The target is a DUF952 domain-containing protein from Alphaproteobacteria.

Target sequence: MTAVFKILSLDDWADARRAGVVAPAPIDVKDGCIHLSAEDQVLETARLHFAGRDDLVAVEFAAEDFGDALKWEASRGGALFPHLYAPLPASKAIRARRLSRRISGRYELGEVVS

Starting nanobody binder, numbered sequentially along the chain: QVQLQESGGGLVQAGGSLRLSCAASGRLPSNFIMGWFRQAPGKEREFVTAIFLKSGGANYADSVKGRFTISRDNAKNTAYLQMNSLKPEDTAVYYCAGINFYTGNGGRPLTYWGQGTQVTVSS

All structures and outcomes here are computed rather than measured, with each swap judged by how a predictive model rates the interface.

## Mutant 1: p.Gly57Tyr

Gly57, in the binder's CDR2, only grazes the target loop formed by Tyr85, Ala86 and Pro87. With tyrosine in its place, the mutant ranks lower than its parent, the starting design. No reliable binding arrangement emerges. Glycine has no side chain and permits unusual backbone angles, so the ring may lack room or distort CDR2.

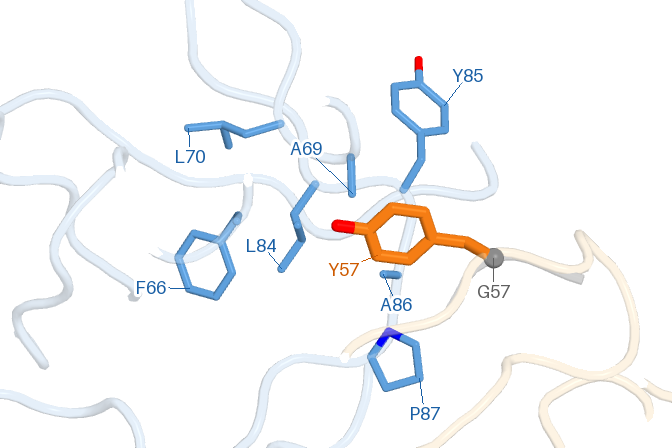
The p.Gly57Tyr swap laid onto the parent's pose near target Tyr85, Ala86 and Pro87, with the old side chain gray, the new one orange and target residues blue. Here and below, any dashes link polar atoms that lie close in one sampled model; the description keeps to bonds found in a majority of the models.

## Mutant 2: p.Ile51Tyr

The binder's Ile51, also in CDR2, makes only glancing contact with target Pro87. Replacing it with tyrosine is expected to hurt, and the model cannot place the mutant with confidence. This position usually faces a nanobody's core, so a larger, more polar side chain may unsettle the neighbors that face the target.

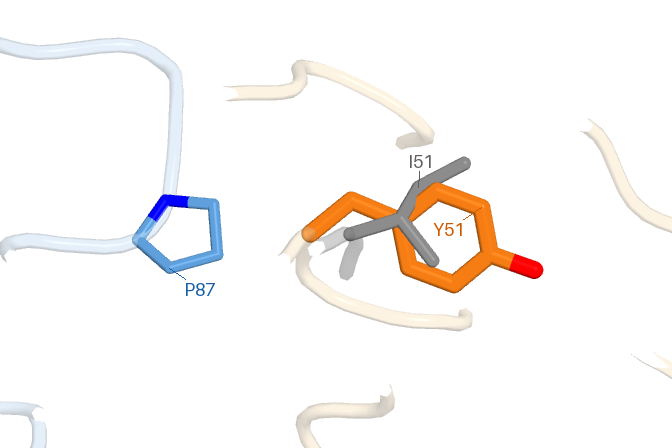
The p.Ile51Tyr swap laid onto the parent's pose beside target Pro87.

## Mutant 3: p.Phe52Leu

Phe52 of CDR2 rests against a nonpolar patch made of target Pro24, Ile34, Ala86 and Pro87. Leucine here is a predicted loss, with no dependable pose. Although still hydrophobic, it lacks the broad, flat face that probably lets phenylalanine span the patch and lie against proline rings.

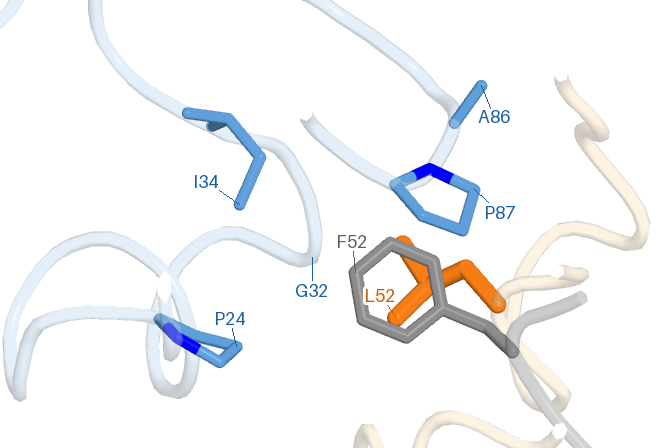
The p.Phe52Leu swap with target Pro24, Ile34, Ala86 and Pro87.

## Mutant 4: p.Phe52Asp

This swap puts a short, charged side chain in place of the binder ring that covers target Pro24, Ile34, Ala86 and Pro87. It is predicted to be damaging and leaves the docking uncertain. A carboxylate would probably have to shed water here without finding a compensating charge.

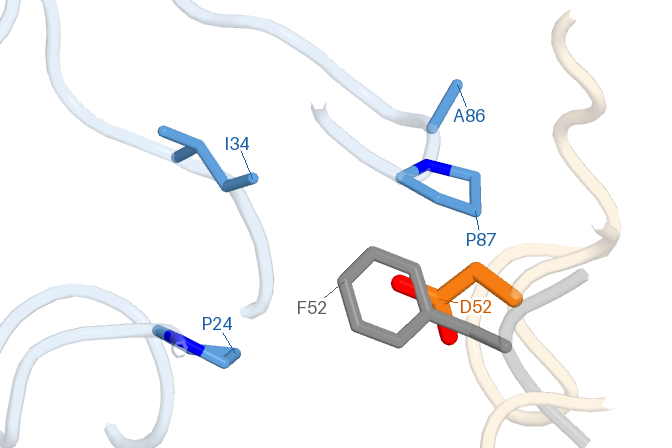
The p.Phe52Asp swap amid target Pro24, Ile34, Ala86 and Pro87.

## Mutant 5: p.Ala50Ser

The methyl group of Ala50, in CDR2, sits against target Pro87. The serine mutant ranks lower and has no convincing pose. Serine adds only a hydroxyl, but that group may be costly to bury against a proline ring, which cannot form a hydrogen bond with it.

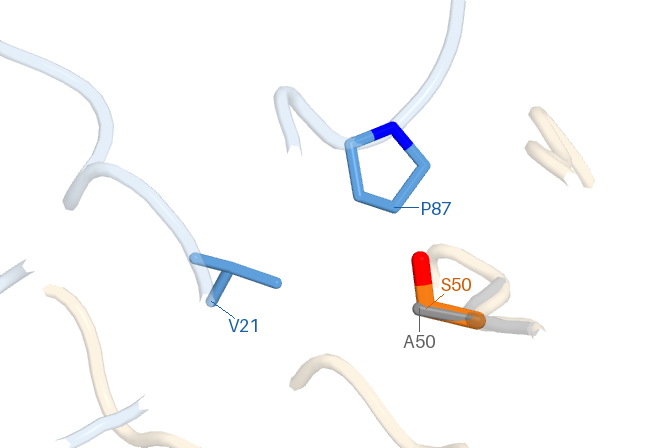
The p.Ala50Ser swap laid onto the parent's pose near target Val21 and Pro87.

## Mutant 6: p.Ala58Phe

Ala58 of CDR2 lies at the fringe of target Tyr85, Ala86 and Pro87, scarcely meeting them. Phenylalanine is expected to hurt. Without a trustworthy model of the complex the cause is unclear, though the ring may disturb how CDR2 lies along this loop.

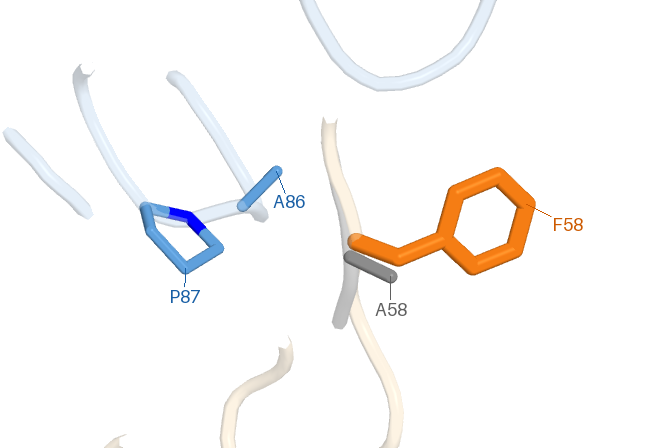
The p.Ala58Phe swap beside target Ala86 and Pro87.

## Mutant 7: p.Ala50Pro

Here proline replaces the binder alanine that contacts target Pro87. The result is a predicted loss, and the placement is again unreliable. Proline removes a backbone hydrogen-bond donor and fits poorly in a β-strand. Taken with serine, it suggests that this site needs a small nonpolar group on an undisturbed backbone.

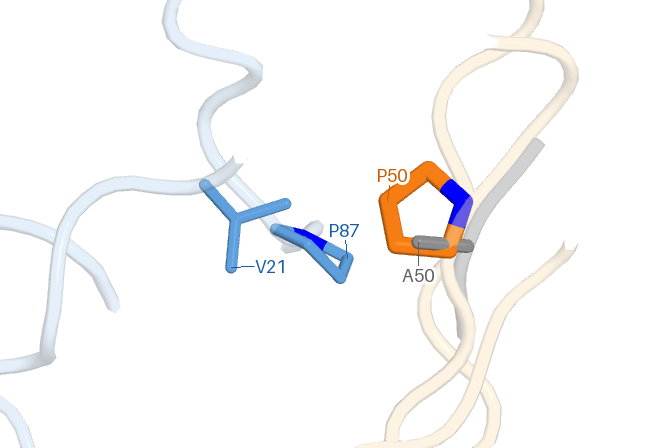
The p.Ala50Pro swap laid onto the parent's pose near target Val21 and Pro87.

## Mutant 8: p.Thr111Trp

Thr111, in the binder's CDR3, just brushes Ala19 on a target helix. Tryptophan is predicted to be tolerated, ranking about level with the parent, and is not carried forward.

The indole lies against target Ala19 and Val21, and binder Arg45 gains a hydrogen bond to the backbone of target Arg18. However, binder Lys65 loses its hydrogen bond to the backbone of target Asp65, and binder Pro109 leaves target Asp15. The new packing appears to be offset by shifts elsewhere.

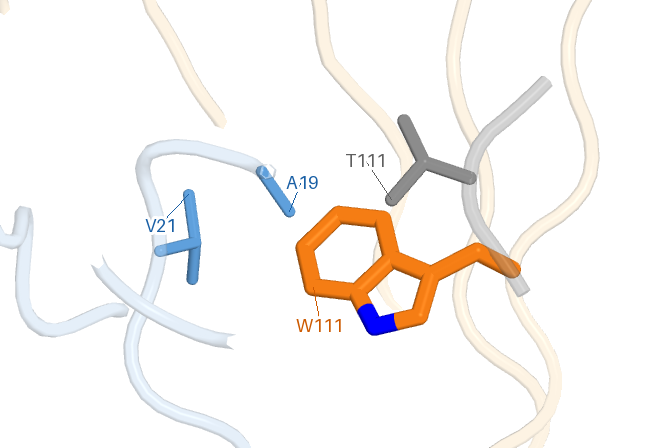
The p.Thr111Trp swap with target Ala19 and Val21.

## Mutant 9: p.Phe101Tyr

Phe101 of CDR3 leans on Ala23 and Pro24 in a target loop. With a hydroxyl added to its ring, the mutant ranks higher and becomes the parent. Tyr101 meets the same residues, so the contacts do not explain the gain. A polar tip may simply suit a partly exposed site.

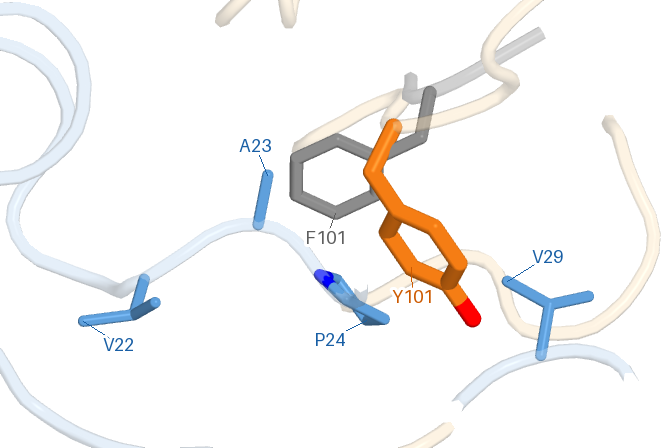
The p.Phe101Tyr swap near target Ala23, Pro24 and Val29.

## Mutant 10: p.Ile33Thr/p.Gly57Leu

In the parent, Ile33 of CDR1 bridges target Pro24 and Pro87, while binder Gly57 skims the stretch from target Tyr85 to Pro87. Together the swaps bring a large predicted loss, and no credible pose remains. Threonine could weaken the nonpolar bridge and leucine could crowd CDR2, but their effects cannot be separated.

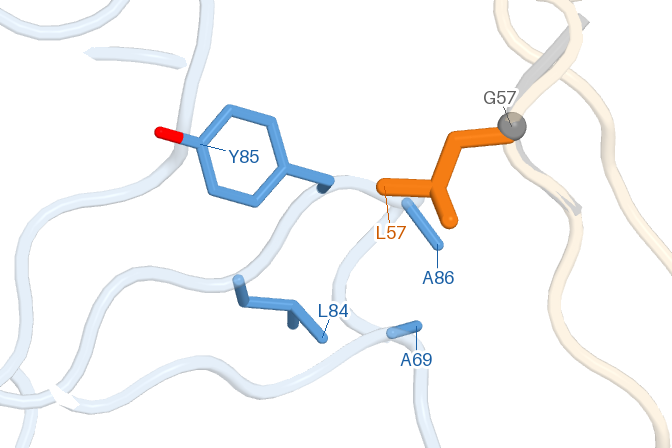
The p.Gly57Leu swap laid onto the parent's pose near target Leu84, Tyr85 and Ala86.

## Mutant 11: p.Thr111Phe

The binder's Thr111 still has only marginal contact with target Ala19. Phenylalanine is predicted to be advantageous and joins Tyr101 in the parent.

The ring settles onto target Ala19, although binder Tyr101 loses its packing with target Ala23. An alanine on a helix offers a low, nonpolar surface that a ring can cover. Phenylalanine may do so with less rearrangement than tryptophan, though the two were tested in slightly different parents.

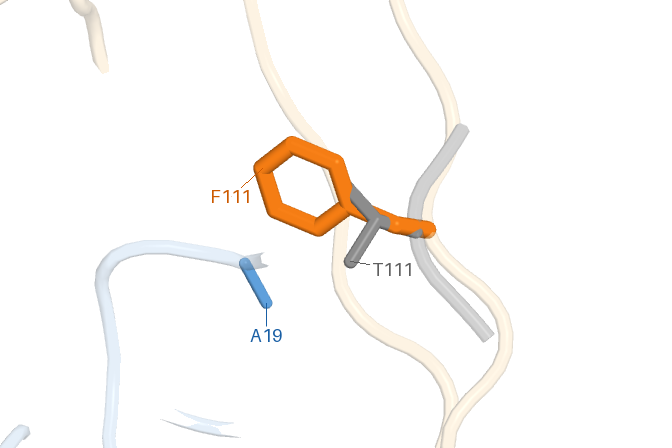
The p.Thr111Phe swap beside target Ala19.

## Mutant 12: p.Ser55Thr/p.Asn59Val

Both swaps fall in CDR2. Ser55 has no lasting contact with the target, whereas Asn59 touches target Ala86 and Pro89 and hydrogen-bonds to the backbone of Pro87. The pair is expected to help, and both are carried forward.

Thr55 likewise finds no steady partner. Val59 gives up the hydrogen bond and nestles among target Phe66, Pro87, Pro89 and Lys92, while binder Asn31 loses contact with target Val29. Valine plausibly suits these rings and the lysine's hydrocarbon stem better than an amide does, but neither swap is tested alone, so the credit stays with the pair.

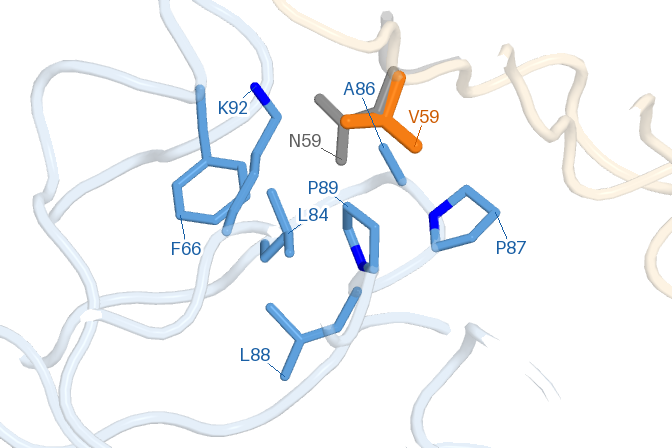
The p.Asn59Val swap among target Phe66, Pro87, Pro89 and Lys92.

## Mutant 13: p.Phe52Trp

The binder's Phe52 now lies against target Ile34, Tyr85, Ala86 and Pro87. Enlarging it to tryptophan gives a mutant that ranks lower.

Trp52 reaches target Pro24, Gly32 and Cys33 but leaves Tyr85. Binder Ile99 moves from target Val21 to Ala23, and binder Asn31 and Tyr101 pick up target Val29 and Pro26, respectively. Wider contact need not mean better fit, and the indole may push the binder out of register. Of the residues tried here, phenylalanine seems the best match in size and shape.

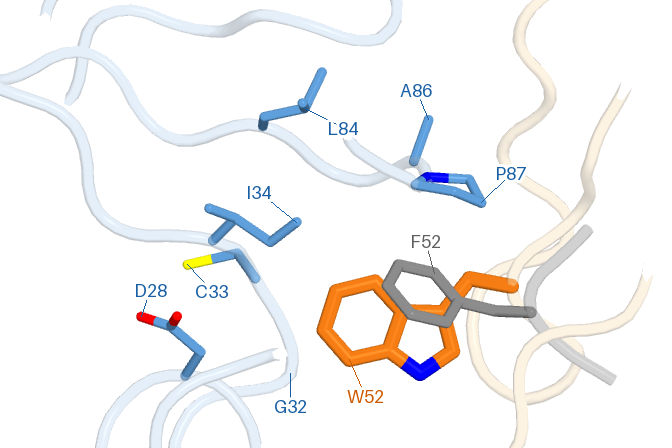
The p.Phe52Trp swap with target Gly32, Cys33, Ile34, Ala86 and Pro87.

## Mutant 14: p.Gly57Tyr/p.Tyr101Phe

Binder Gly57 lightly borders target Tyr85, Ala86 and Pro87, and binder Tyr101 now rests on target Ala23, Pro24 and Val29. Changing both is predicted to be severely damaging, leaving the model unsure where the binder sits. Each swap on its own was the less favored choice in an earlier comparison, so both may contribute.

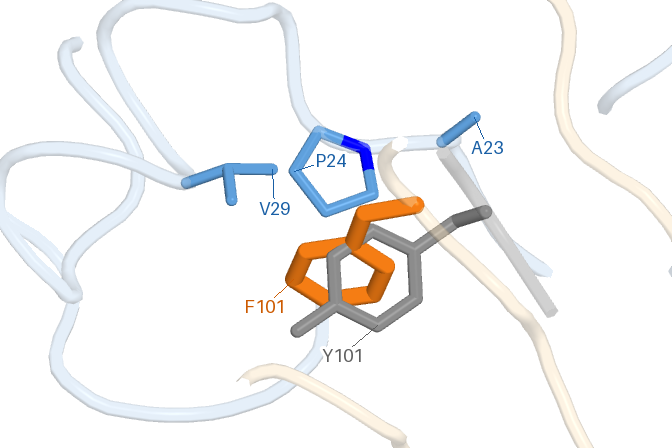
The p.Tyr101Phe swap near target Ala23, Pro24 and Val29.

## Mutant 15: p.Tyr101Phe

This time the only change is to remove the hydroxyl from the binder ring that meets target Ala23, Pro24 and Val29. The outcome is a predicted loss. Phe101 keeps Ala23 and Pro24 but no longer reaches Val29, and binder Val59 parts from target Lys92. Tyrosine thus outranks phenylalanine in a second background, perhaps through its reach or its polar tip.

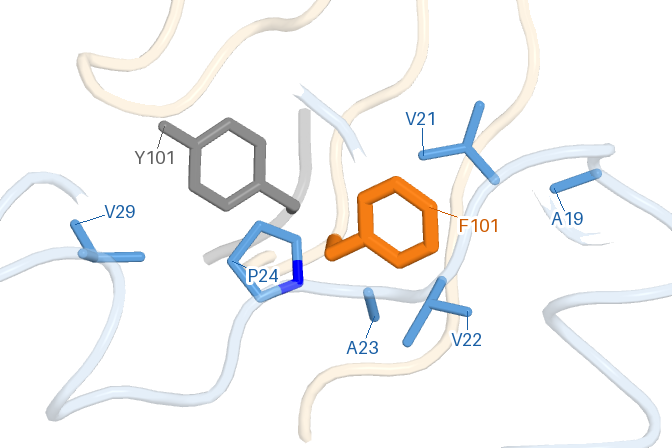
The p.Tyr101Phe swap with target Val21, Ala23, Pro24 and Val29.

## Mutant 16: p.Gly57Ser

Serine is a modest addition at binder Gly57, which only skirts target Tyr85, Ala86 and Pro87. The mutant ranks far lower.

Ser57 hydrogen-bonds to the backbone of target Tyr85, and binder Arg108 gains a salt bridge with target Asp12, so the contacts give no reason for the drop. Since every replacement tried here ranks lower, alone or in a pair, CDR2 probably depends on glycine's backbone freedom or on the close approach it allows.

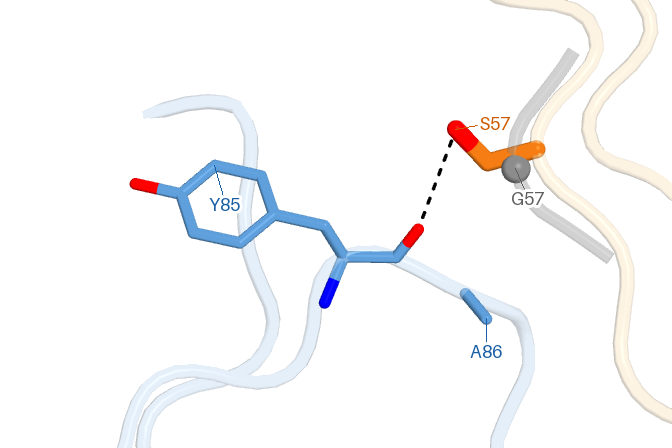
The p.Gly57Ser swap beside target Tyr85 and Ala86.

## Mutant 17: p.Tyr101Gly

This swap removes the whole CDR3 side chain that lies on target Ala23, Pro24 and Val29. It is a predicted gain, and the mutant becomes the parent.

Gly101 hardly meets those residues, but other binder positions close in: Asn31 on target Val29, Phe47 on target Val21 and Ile99 on target Ala23. Tyrosine may have been the better of two rings at a site where any ring holds its neighbors off the target. Glycine could also let CDR3 bend more favorably.

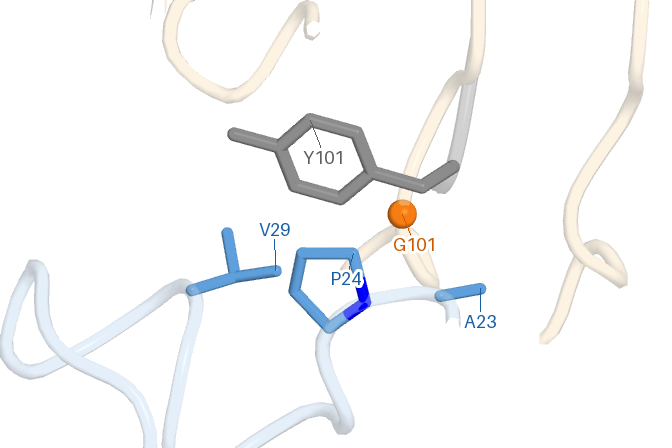
The p.Tyr101Gly swap near target Ala23, Pro24 and Val29.

## Mutant 18: p.Ile33Met

Ile33 of CDR1 sits against target Pro24 and Pro87. Methionine is expected to hurt considerably. It keeps both contacts and adds target Val21, so the contacts alone do not account for the loss. Isoleucine's compact, branched shape may brace the prolines better than a long, flexible chain.

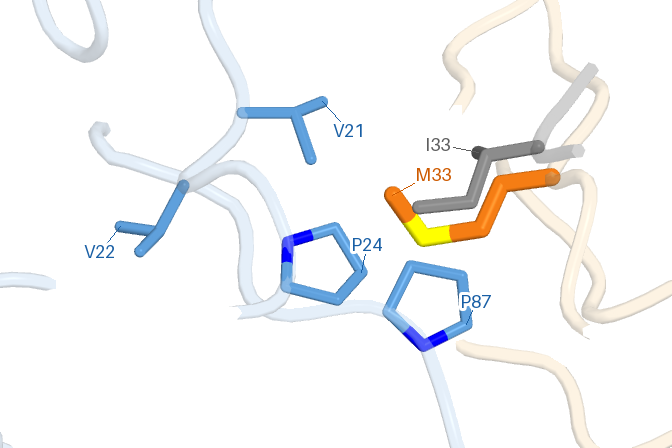
The p.Ile33Met swap among target Val21, Pro24 and Pro87.

## Mutant 19: p.Gly101Trp

Binder Gly101 has only faint contact with target Ala23, Pro24 and Val29. Filling the space with tryptophan produces a large predicted loss.

The indole lies on target Pro24, Pro26 and Val29, but binder Phe47 loses target Val21, binder Ile99 loses target Ala23, and the hydrogen bond from binder Tyr102 to target Asp12 disappears. This supports the inference that bulk at position 101 makes its own contacts at its neighbors' expense.

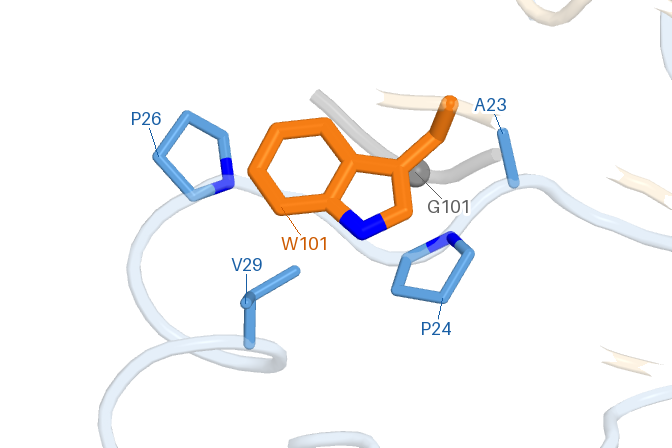
The p.Gly101Trp swap with target Ala23, Pro24, Pro26 and Val29.

## What the predictions favor

The best design overall is mutant 17, which differs from the start by p.Ser55Thr/p.Asn59Val/p.Phe101Gly/p.Thr111Phe. It ranks far higher than the starting nanobody, and its interface is predicted with confidence.

Final sequence: QVQLQESGGGLVQAGGSLRLSCAASGRLPSNFIMGWFRQAPGKEREFVTAIFLKTGGAVYADSVKGRFTISRDNAKNTAYLQMNSLKPEDTAVYYCAGINGYTGNGGRPLFYWGQGTQVTVSS

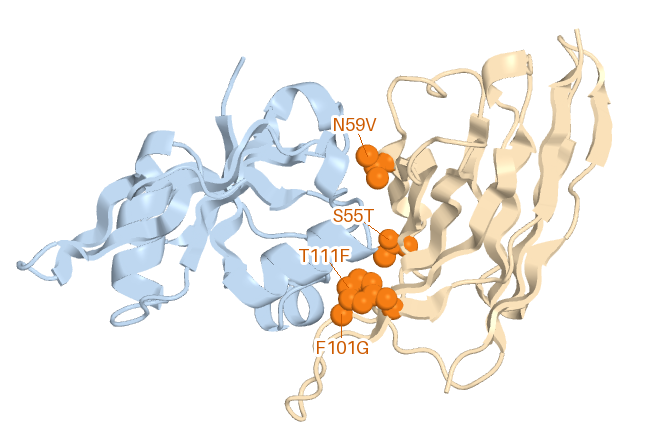
The final complex, with the target pale blue, the binder pale orange and the side chains that differ from the start shown as orange spheres.

The predictions favor closely fitted nonpolar side chains around the target's Pro87. On the binder, that means branched Ile33 bridging to target Pro24, small Ala50, and the flat ring of Phe52 extending to target Ile34. Binder Val59, favored together with Thr55, continues this surface toward target Phe66 and Pro89. Glycine is preferred at binder position 57, and Ile51 and Ala58 are best kept over the aromatics tried there.

Along the target's stretch from Ala19 to Pro26, the models favor binder Phe111 over target Ala19, and Gly101, which appears to let binder Phe47 and Ile99 settle onto target Val21 and Ala23. Framework Phe37 and Trp113 add cover around target Ala19. Polar contacts complete the modelled interface, although no swap tests these residues: binder Arg108 pairs with target Asp12 and Asp15, binder Tyr102 hydrogen-bonds to target Asp12 and the backbone of Pro24, and binder Tyr60 and Asp62 engage target Lys92.

The predictions argue against any side chain at binder position 57, serine or proline at 50, methionine at 33, a smaller, charged or larger residue at 52, and a bulky ring at 101. An added contact is no guarantee of a gain against this target, especially when it displaces the packing around it.